# Changing a minibinder against a PRC-barrel domain protein

The target is a PRC-barrel domain protein from Methanobrevibacter cuticularis.

Target sequence: MKVTDLIGMVVVDKNGESVGTVNDVDIDENSGSIKEVDLNLNQKIFSDERGVIEFDQIEDISYAVLLNAILDLE

Starting minibinder: SNISEEIAEELIELLERISPKAAQYADIFIEALEEAGDDEDAVEEILLERLDEEIFNRNEAVFLVPLEHYRKLAN

Predicted complex (target, then binder):
């Protein structure tokens, strides 16, 4: 999977709600692994425009980014 | 309606995998695709008319996932 395929991908929390889309990816330059994922948040749910999740909050990446928990920014 | 049973089942399974909540409305999604085709705006308009406003607002982007998959299958 290319990073450009990940950009814009829908992010869904454990409840099945679309919490946002992927805006960008932060890579650990030492390991080459994804460290964090920046999100454009769903403004119908959240007041903030942007959010950040750690890569370990991601359960699966396929047709969407599935989180292993409910995203709670407050 | 032009969507084969096999394709409809695949789209419903995809929707169930990413959002069990949205999957409750999979029949409405399939109807929207049959009426509107792969036109995102037209599908969205039909969903807005037929879904509860809260359901639509919280899940609209989730329905775009199987829509994009359908576009790939139709090509």
């Amino acid at each position: 999977m290319k990073v450009t395929d990940l950009i814009g991908m829908v992010v869904v929390d454990k409840n099945g709600e679309s919490v946002g889309t992927v805006n960008d990816v932060d890579i650990d330059e030492n390991s080459g692994s994804i460290k964090e994922v920046d999100l454009n948040l769903n403004q119908k749910i959240f007041s903030d425009e942007r959010g950040v999740i750690e890569f370990d909050q991601i359960e699966d990446i396929s047709y969407a980014v599935l989180l292993n928990a409910i995203l709670d920014l407050e | 309606s032009n969507i084969s049973e096999e394709i409809a089942e695949e789209l419903i399974e995809l929707l169930e995998r990413i959002s069990p909540k949205a999957a409750q409305y999979a029949d409405i999604f399939i109807e929207a695709l049959e009426e509107a085709g792969d036109d995102e705006d037209a599908v969205e308009e039909i969903l807005l008319e037929r879904l509860d406003e809260e359901i639509f607002n919280r899940n609209e982007a989730v329905f775009l996932v199987p829509l994009e998959h359908y576009r790939k299958l139709a090509n």

All structures and binding outcomes here are computed predictions rather than measurements.

## 1. R58N

R58N, in the binder's fourth helix, is predicted to diminish binding. Neither version docks convincingly, so no contact can be blamed for the cost of trading a long cation for a short amide. Arg58 stays.

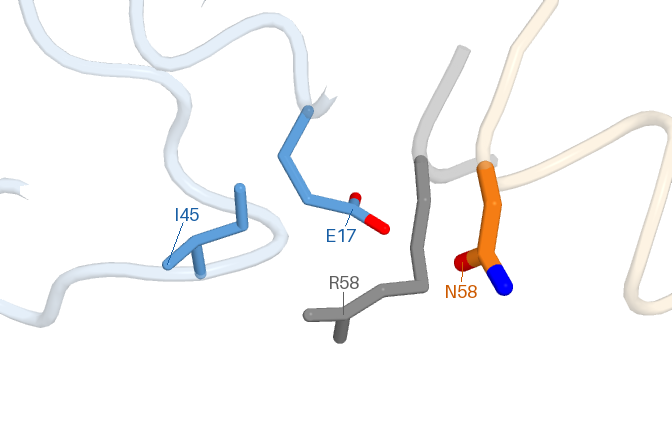
R58N near target Glu17 and Ile45, with the old side chain in gray, the new one in orange and target residues in blue. Throughout, dashed lines are the polar contacts of just the one model drawn; the text goes by what most predictions agree on, which may be fewer bonds.

## 2. N59H

Next door, N59H is favored by the calculation. The binder now settles into a definite position, with His59 against target Glu17. The imidazole ring plausibly offers a broader surface than asparagine while staying polar enough for an acidic neighbor. This candidate becomes the parent sequence.

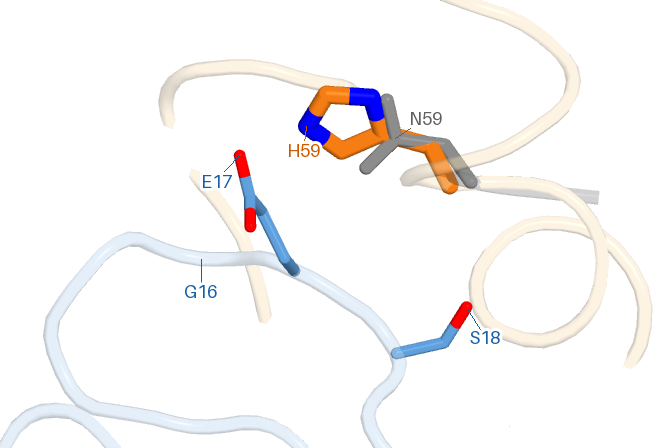
N59H with target Gly16, Glu17 and Ser18.

## 3. E9K

E9K, in the first helix, leaves predicted binding about the same. Neither side chain makes a lasting contact with the target, which probably explains why reversing the charge matters so little. The parent sequence keeps Glu9.

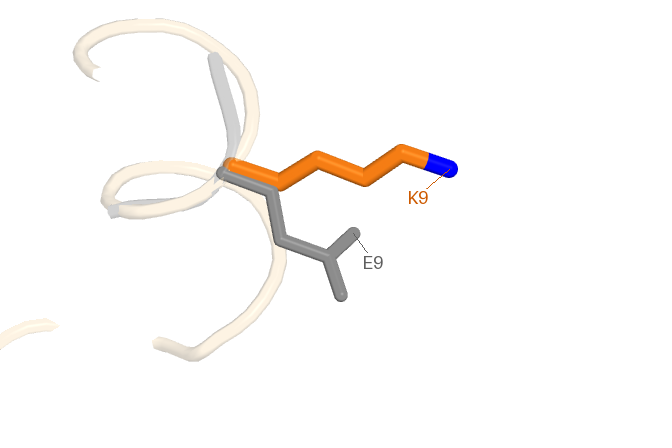
E9K, with no target residue near enough to draw.

## 4. I18L

Also in the first helix, I18L is predicted to boost binding. Ile18 rests on target Leu66, whereas Leu18 brushes Val12, Gly16, Ala64 and Leu66; meanwhile, binder Lys21 stops leaning on target Asn15. Leucine branches farther from the backbone and suits a helix better, so it may sit more comfortably over this largely nonpolar patch. The change is kept.

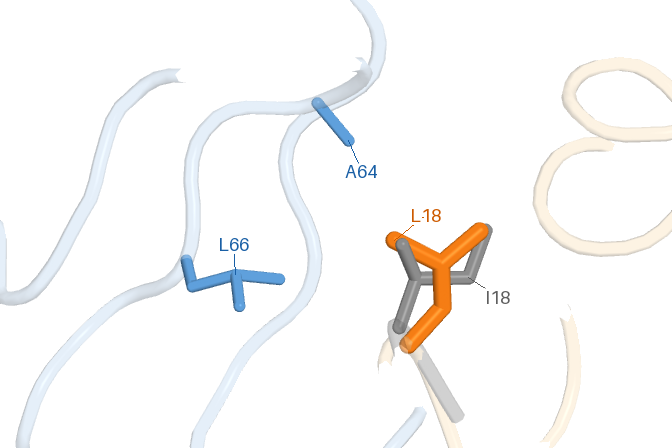
I18L with target Ala64 and Leu66.

## 5. E44L

The calculation favors E44L, in the third helix. Neither residue steadily touches the target, so contacts do not explain the gain. An effect on the binder's own fold, or on its charge opposite an acidic target, is conceivable. Leu44 joins the parent sequence.

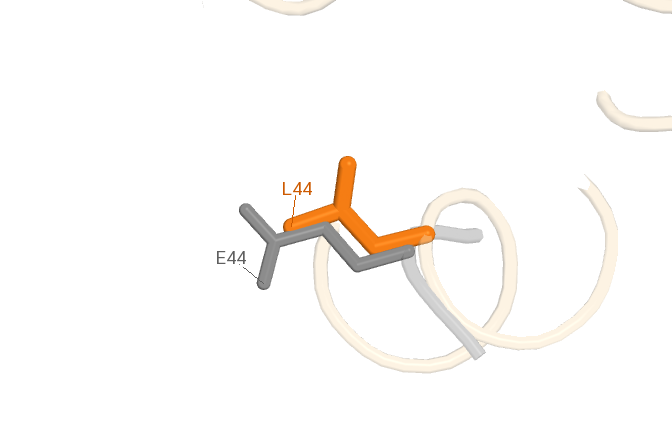
E44L, with no target residue close enough to show.

## 6. V65L

V65L, in the fourth helix, is computed to be strongly unfavorable. Val65 nestles against target Val10 and Tyr63, but Leu65 only grazes these and Ala64. Both are hydrophobic, so shape is the likely issue, with the longer side chain unable to seat as closely. Val65 stays.

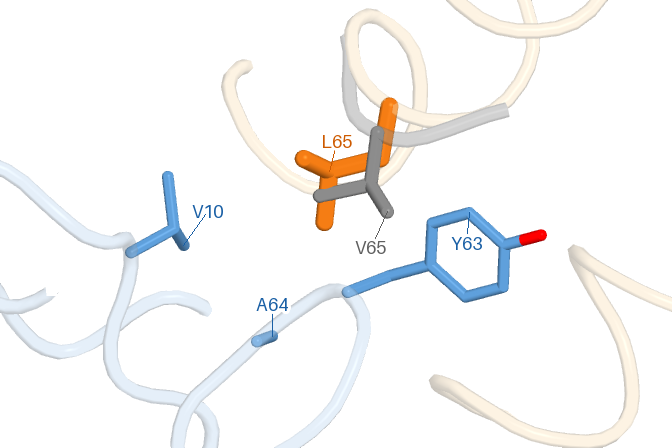
V65L with target Val10, Tyr63 and Ala64.

## 7. L18I

Reverting with L18I is predicted to diminish binding sharply. Leucine's light contacts with target Val12, Gly16, Ala64 and Leu66 give way to a complex with no reliable arrangement. Isoleucine did allow docking before Leu44 arrived, so the size of the penalty seems to depend on context, but both comparisons favor leucine, which is retained.

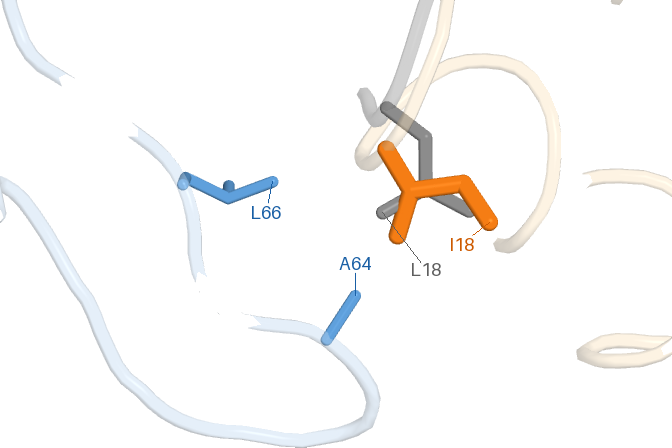
L18I with target Ala64 and Leu66.

## 8. K21E

K21E, in the second helix, is heavily disfavored by the calculation. In the parent sequence, Lys21 hydrogen-bonds to target Asn15; with glutamate, the docking becomes uncertain. A carboxylate cannot replace lysine as a hydrogen-bond donor, and it may also be repelled by nearby target Glu17. Lys21 remains.

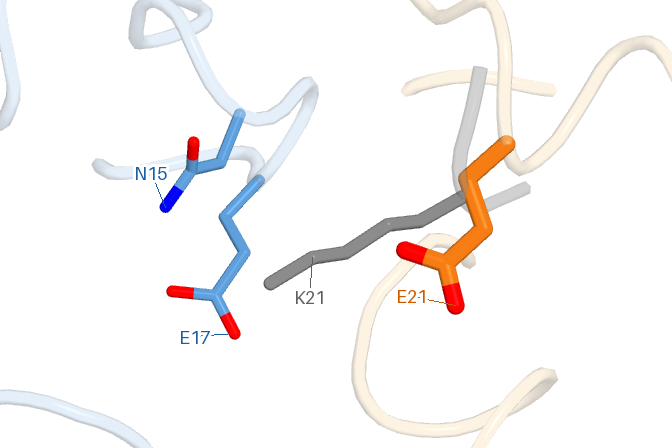
K21E with target Asn15 and Glu17.

## 9. A61L

For A61L, in the fourth helix, the computed effect is very unfavorable. The methyl group of Ala61 lies against target Val10, while the leucine candidate cannot be placed with confidence. The helix probably runs too close to the target here to admit a bulky side chain, and the change is dropped.

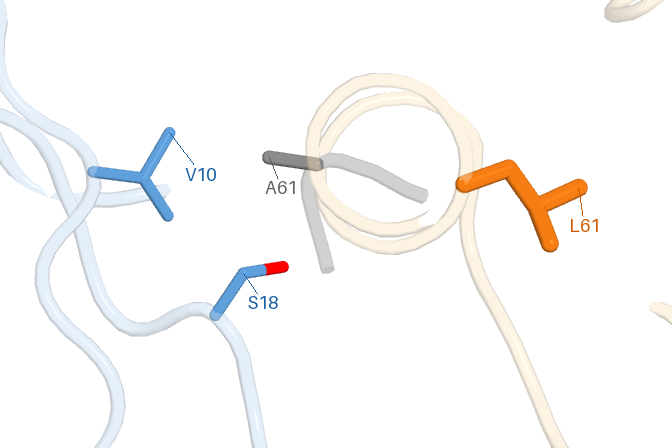
A61L laid onto the earlier design's pose, with target Val10 and Ser18.

## 10. H59F

H59F is predicted to diminish binding greatly. The contact between His59 and target Glu17 disappears along with any well-defined docking. Phenylalanine keeps a ring but has no polar atoms to offer a carboxylate. Since asparagine also does worse, the site seems to prefer ring shape and polarity together. His59 stays.

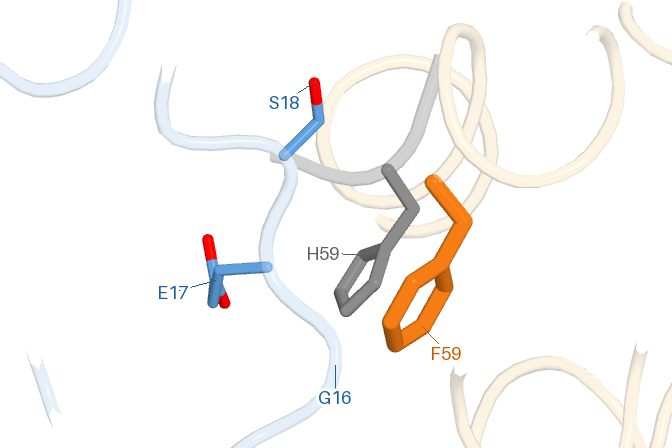
H59F with target Gly16, Glu17 and Ser18.

## 11. R17Y

Back in the first helix, R17Y is computed to be favorable. Arg17 only skims target Leu66, whereas Tyr17 lies firmly against it and hydrogen-bonds to target Asp60. Tyrosine appears well matched to this mixed surface, with a ring for the leucine and a hydroxyl for the aspartate. It is carried forward.

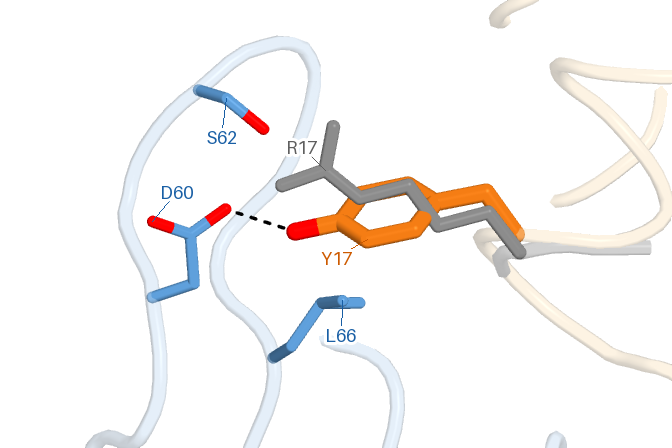
R17Y with target Asp60, Ser62 and Leu66.

## 12. E60A

The calculation strongly disfavors E60A, in the fourth helix. Glu60 forms a salt bridge with target Lys44, while Ala60 makes only glancing contact with target Ser18. Elsewhere, binder Lys21 comes to rest on target Asn15 and His59 hydrogen-bonds to the backbone of target Gly16, but the backbone of binder Ala61 loses its hydrogen bond to target Ser18. Either loss could contribute, so the salt bridge alone cannot be blamed. Glu60 is retained.

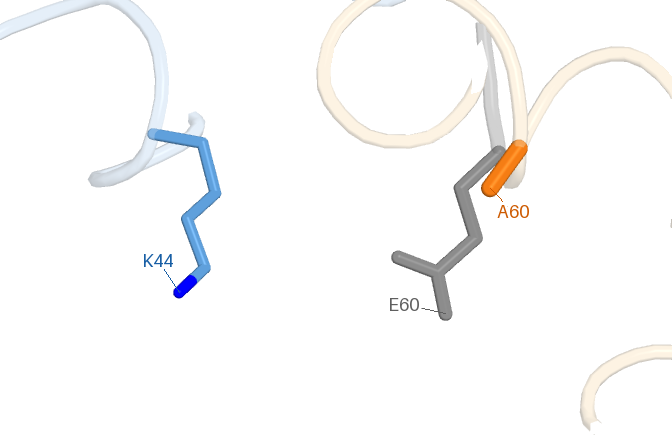
E60A with target Lys44.

## 13. K21L

K21L is predicted to diminish binding. Leucine cannot make the hydrogen bond from Lys21 to target Asn15, and finds no steady contact in its place. The penalty is milder than with glutamate, which would fit a site where losing the donor hurts and adding negative charge hurts more. The parent sequence keeps lysine.

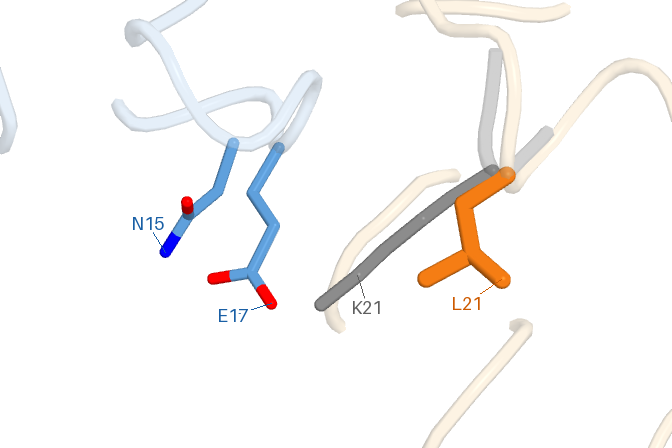
K21L with target Asn15 and Glu17.

## 14. A61G

A61G is favored by the calculation. Gly61 gives up alanine's contact with target Val10 but preserves the backbone hydrogen bond to target Ser18. The salt bridge from binder Glu60 to target Lys44 also goes, so that pair is evidently dispensable in this candidate.

Lost contacts do not explain a gain, but the order of preference, glycine over alanine over leucine, suggests that close approach matters here, enough to offset glycine's usual cost in a helix. Gly61 enters the parent sequence.

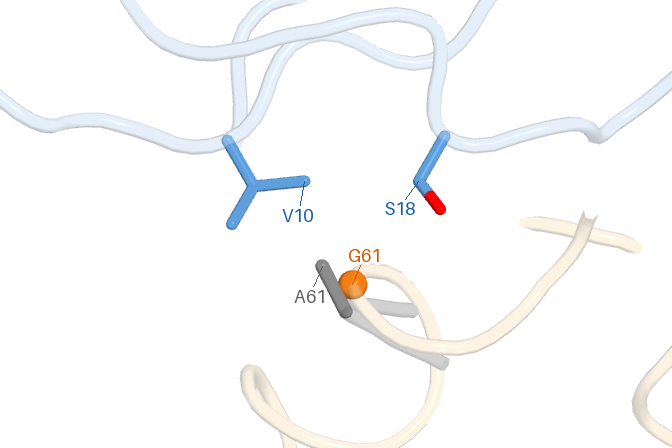
A61G with target Val10 and Ser18.

## 15. D52S

D52S, in a binder loop, is computed to be highly unfavorable. Asp52 has no persistent target contact, yet the serine candidate no longer docks reliably. The interface offers no explanation; the aspartate may help shape the loop ahead of the fourth helix. It stays.

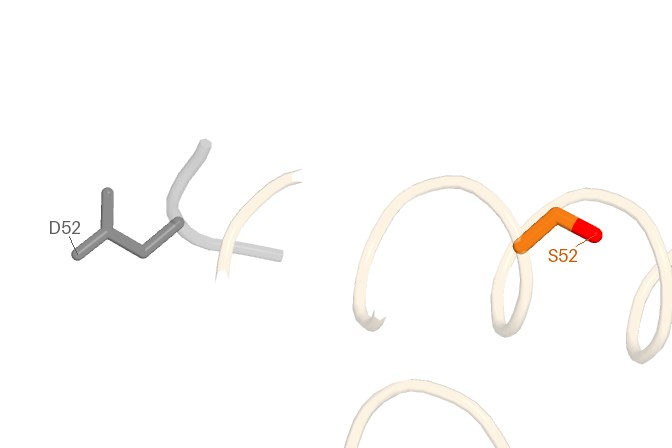
D52S laid onto the earlier design's pose, with no target residue near enough to draw.

## 16. H69K

With H69K, farther along the fourth helix, predicted binding is essentially unchanged. Both side chains lie against target Tyr63, and lysine's methylene chain can presumably cover the ring much as the imidazole does. His69 is kept.

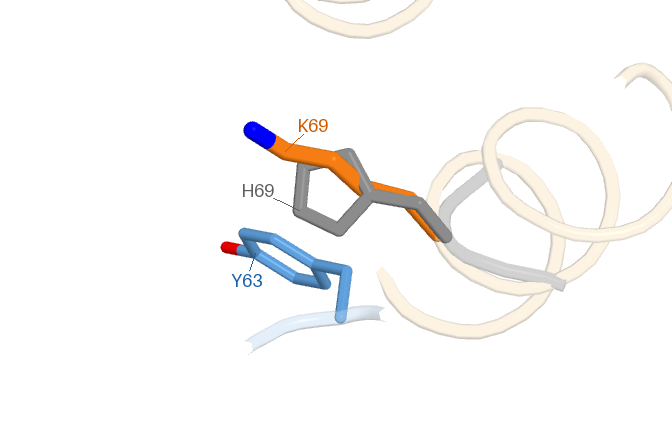
H69K with target Tyr63.

## 17. E9K

Tried on the current parent sequence, E9K is again computed to be neutral. Neither glutamate nor lysine engages the target steadily, consistent with a position outside the interface. Glu9 remains.

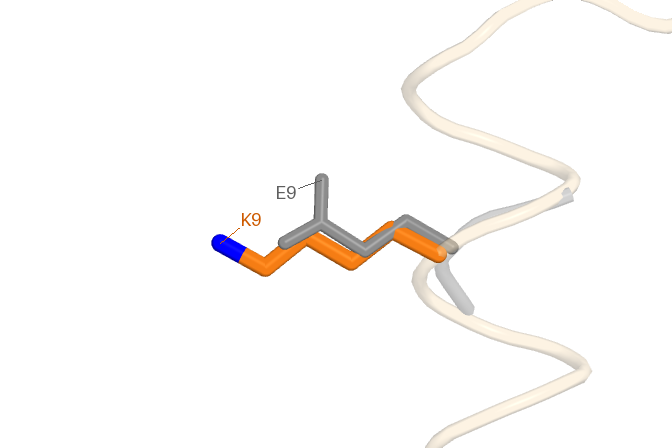
E9K, with no target residue within drawing range.

## What the target wants

The best design is the fourteenth candidate, which carries R17Y, I18L, E44L, N59H and A61G. It is predicted to bind far better than the starting sequence, through a confidently modelled interface.

Final sequence: SNISEEIAEELIELLEYLSPKAAQYADIFIEALEEAGDDEDAVLEILLERLDEEIFNRHEGVFLVPLEHYRKLAN

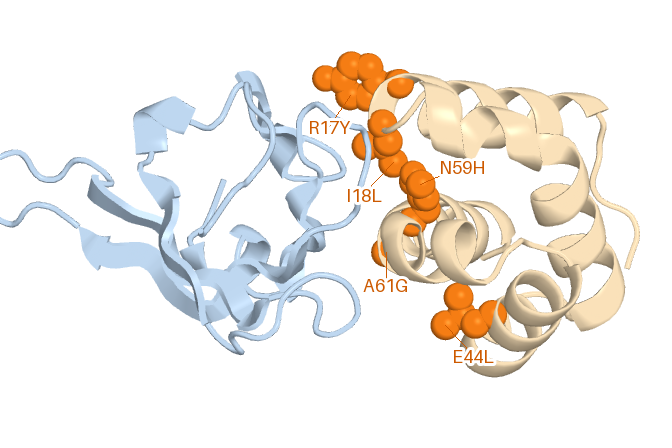
The final complex, with the target in pale blue, the binder in pale orange and side chains that differ from the start as orange spheres.

The binder's fourth helix carries most of the modelled interface. Arg58 forms a salt bridge with target Glu17, rests against Ile45 and makes backbone hydrogen bonds with Ser18. His59 also meets target Glu17, and the backbone of Gly61 bonds to target Ser18. Binder Asn57 lies against target Lys44 and bonds through its backbone to Asn42. Along this stretch, the predictions favor a long cation at 58, a polar ring at 59 and no side chain at 61.

The neighboring surface is more hydrophobic. Binder Val62 contacts target Val12 and Ser18, Val65 covers target Val10 and Tyr63, and Leu14 and His69 also meet Tyr63. Binder Tyr17 spans target Leu66 and Asp60, while Ser19 hydrogen-bonds to the backbone of target Gly16. Here the predictions favor compact valine at 65 and a hydroxyl-bearing aromatic at 17, and accept histidine or lysine at 69. Binder positions 14, 19, 57 and 62 are untested.

The calculations also favor keeping the binder's Leu18, Lys21, Leu44, Asp52 and Glu60, although none is among the main final contacts. They disfavor added bulk at 61 or 65, phenylalanine at 59, isoleucine at 18 and, at 21, leucine or especially an acid.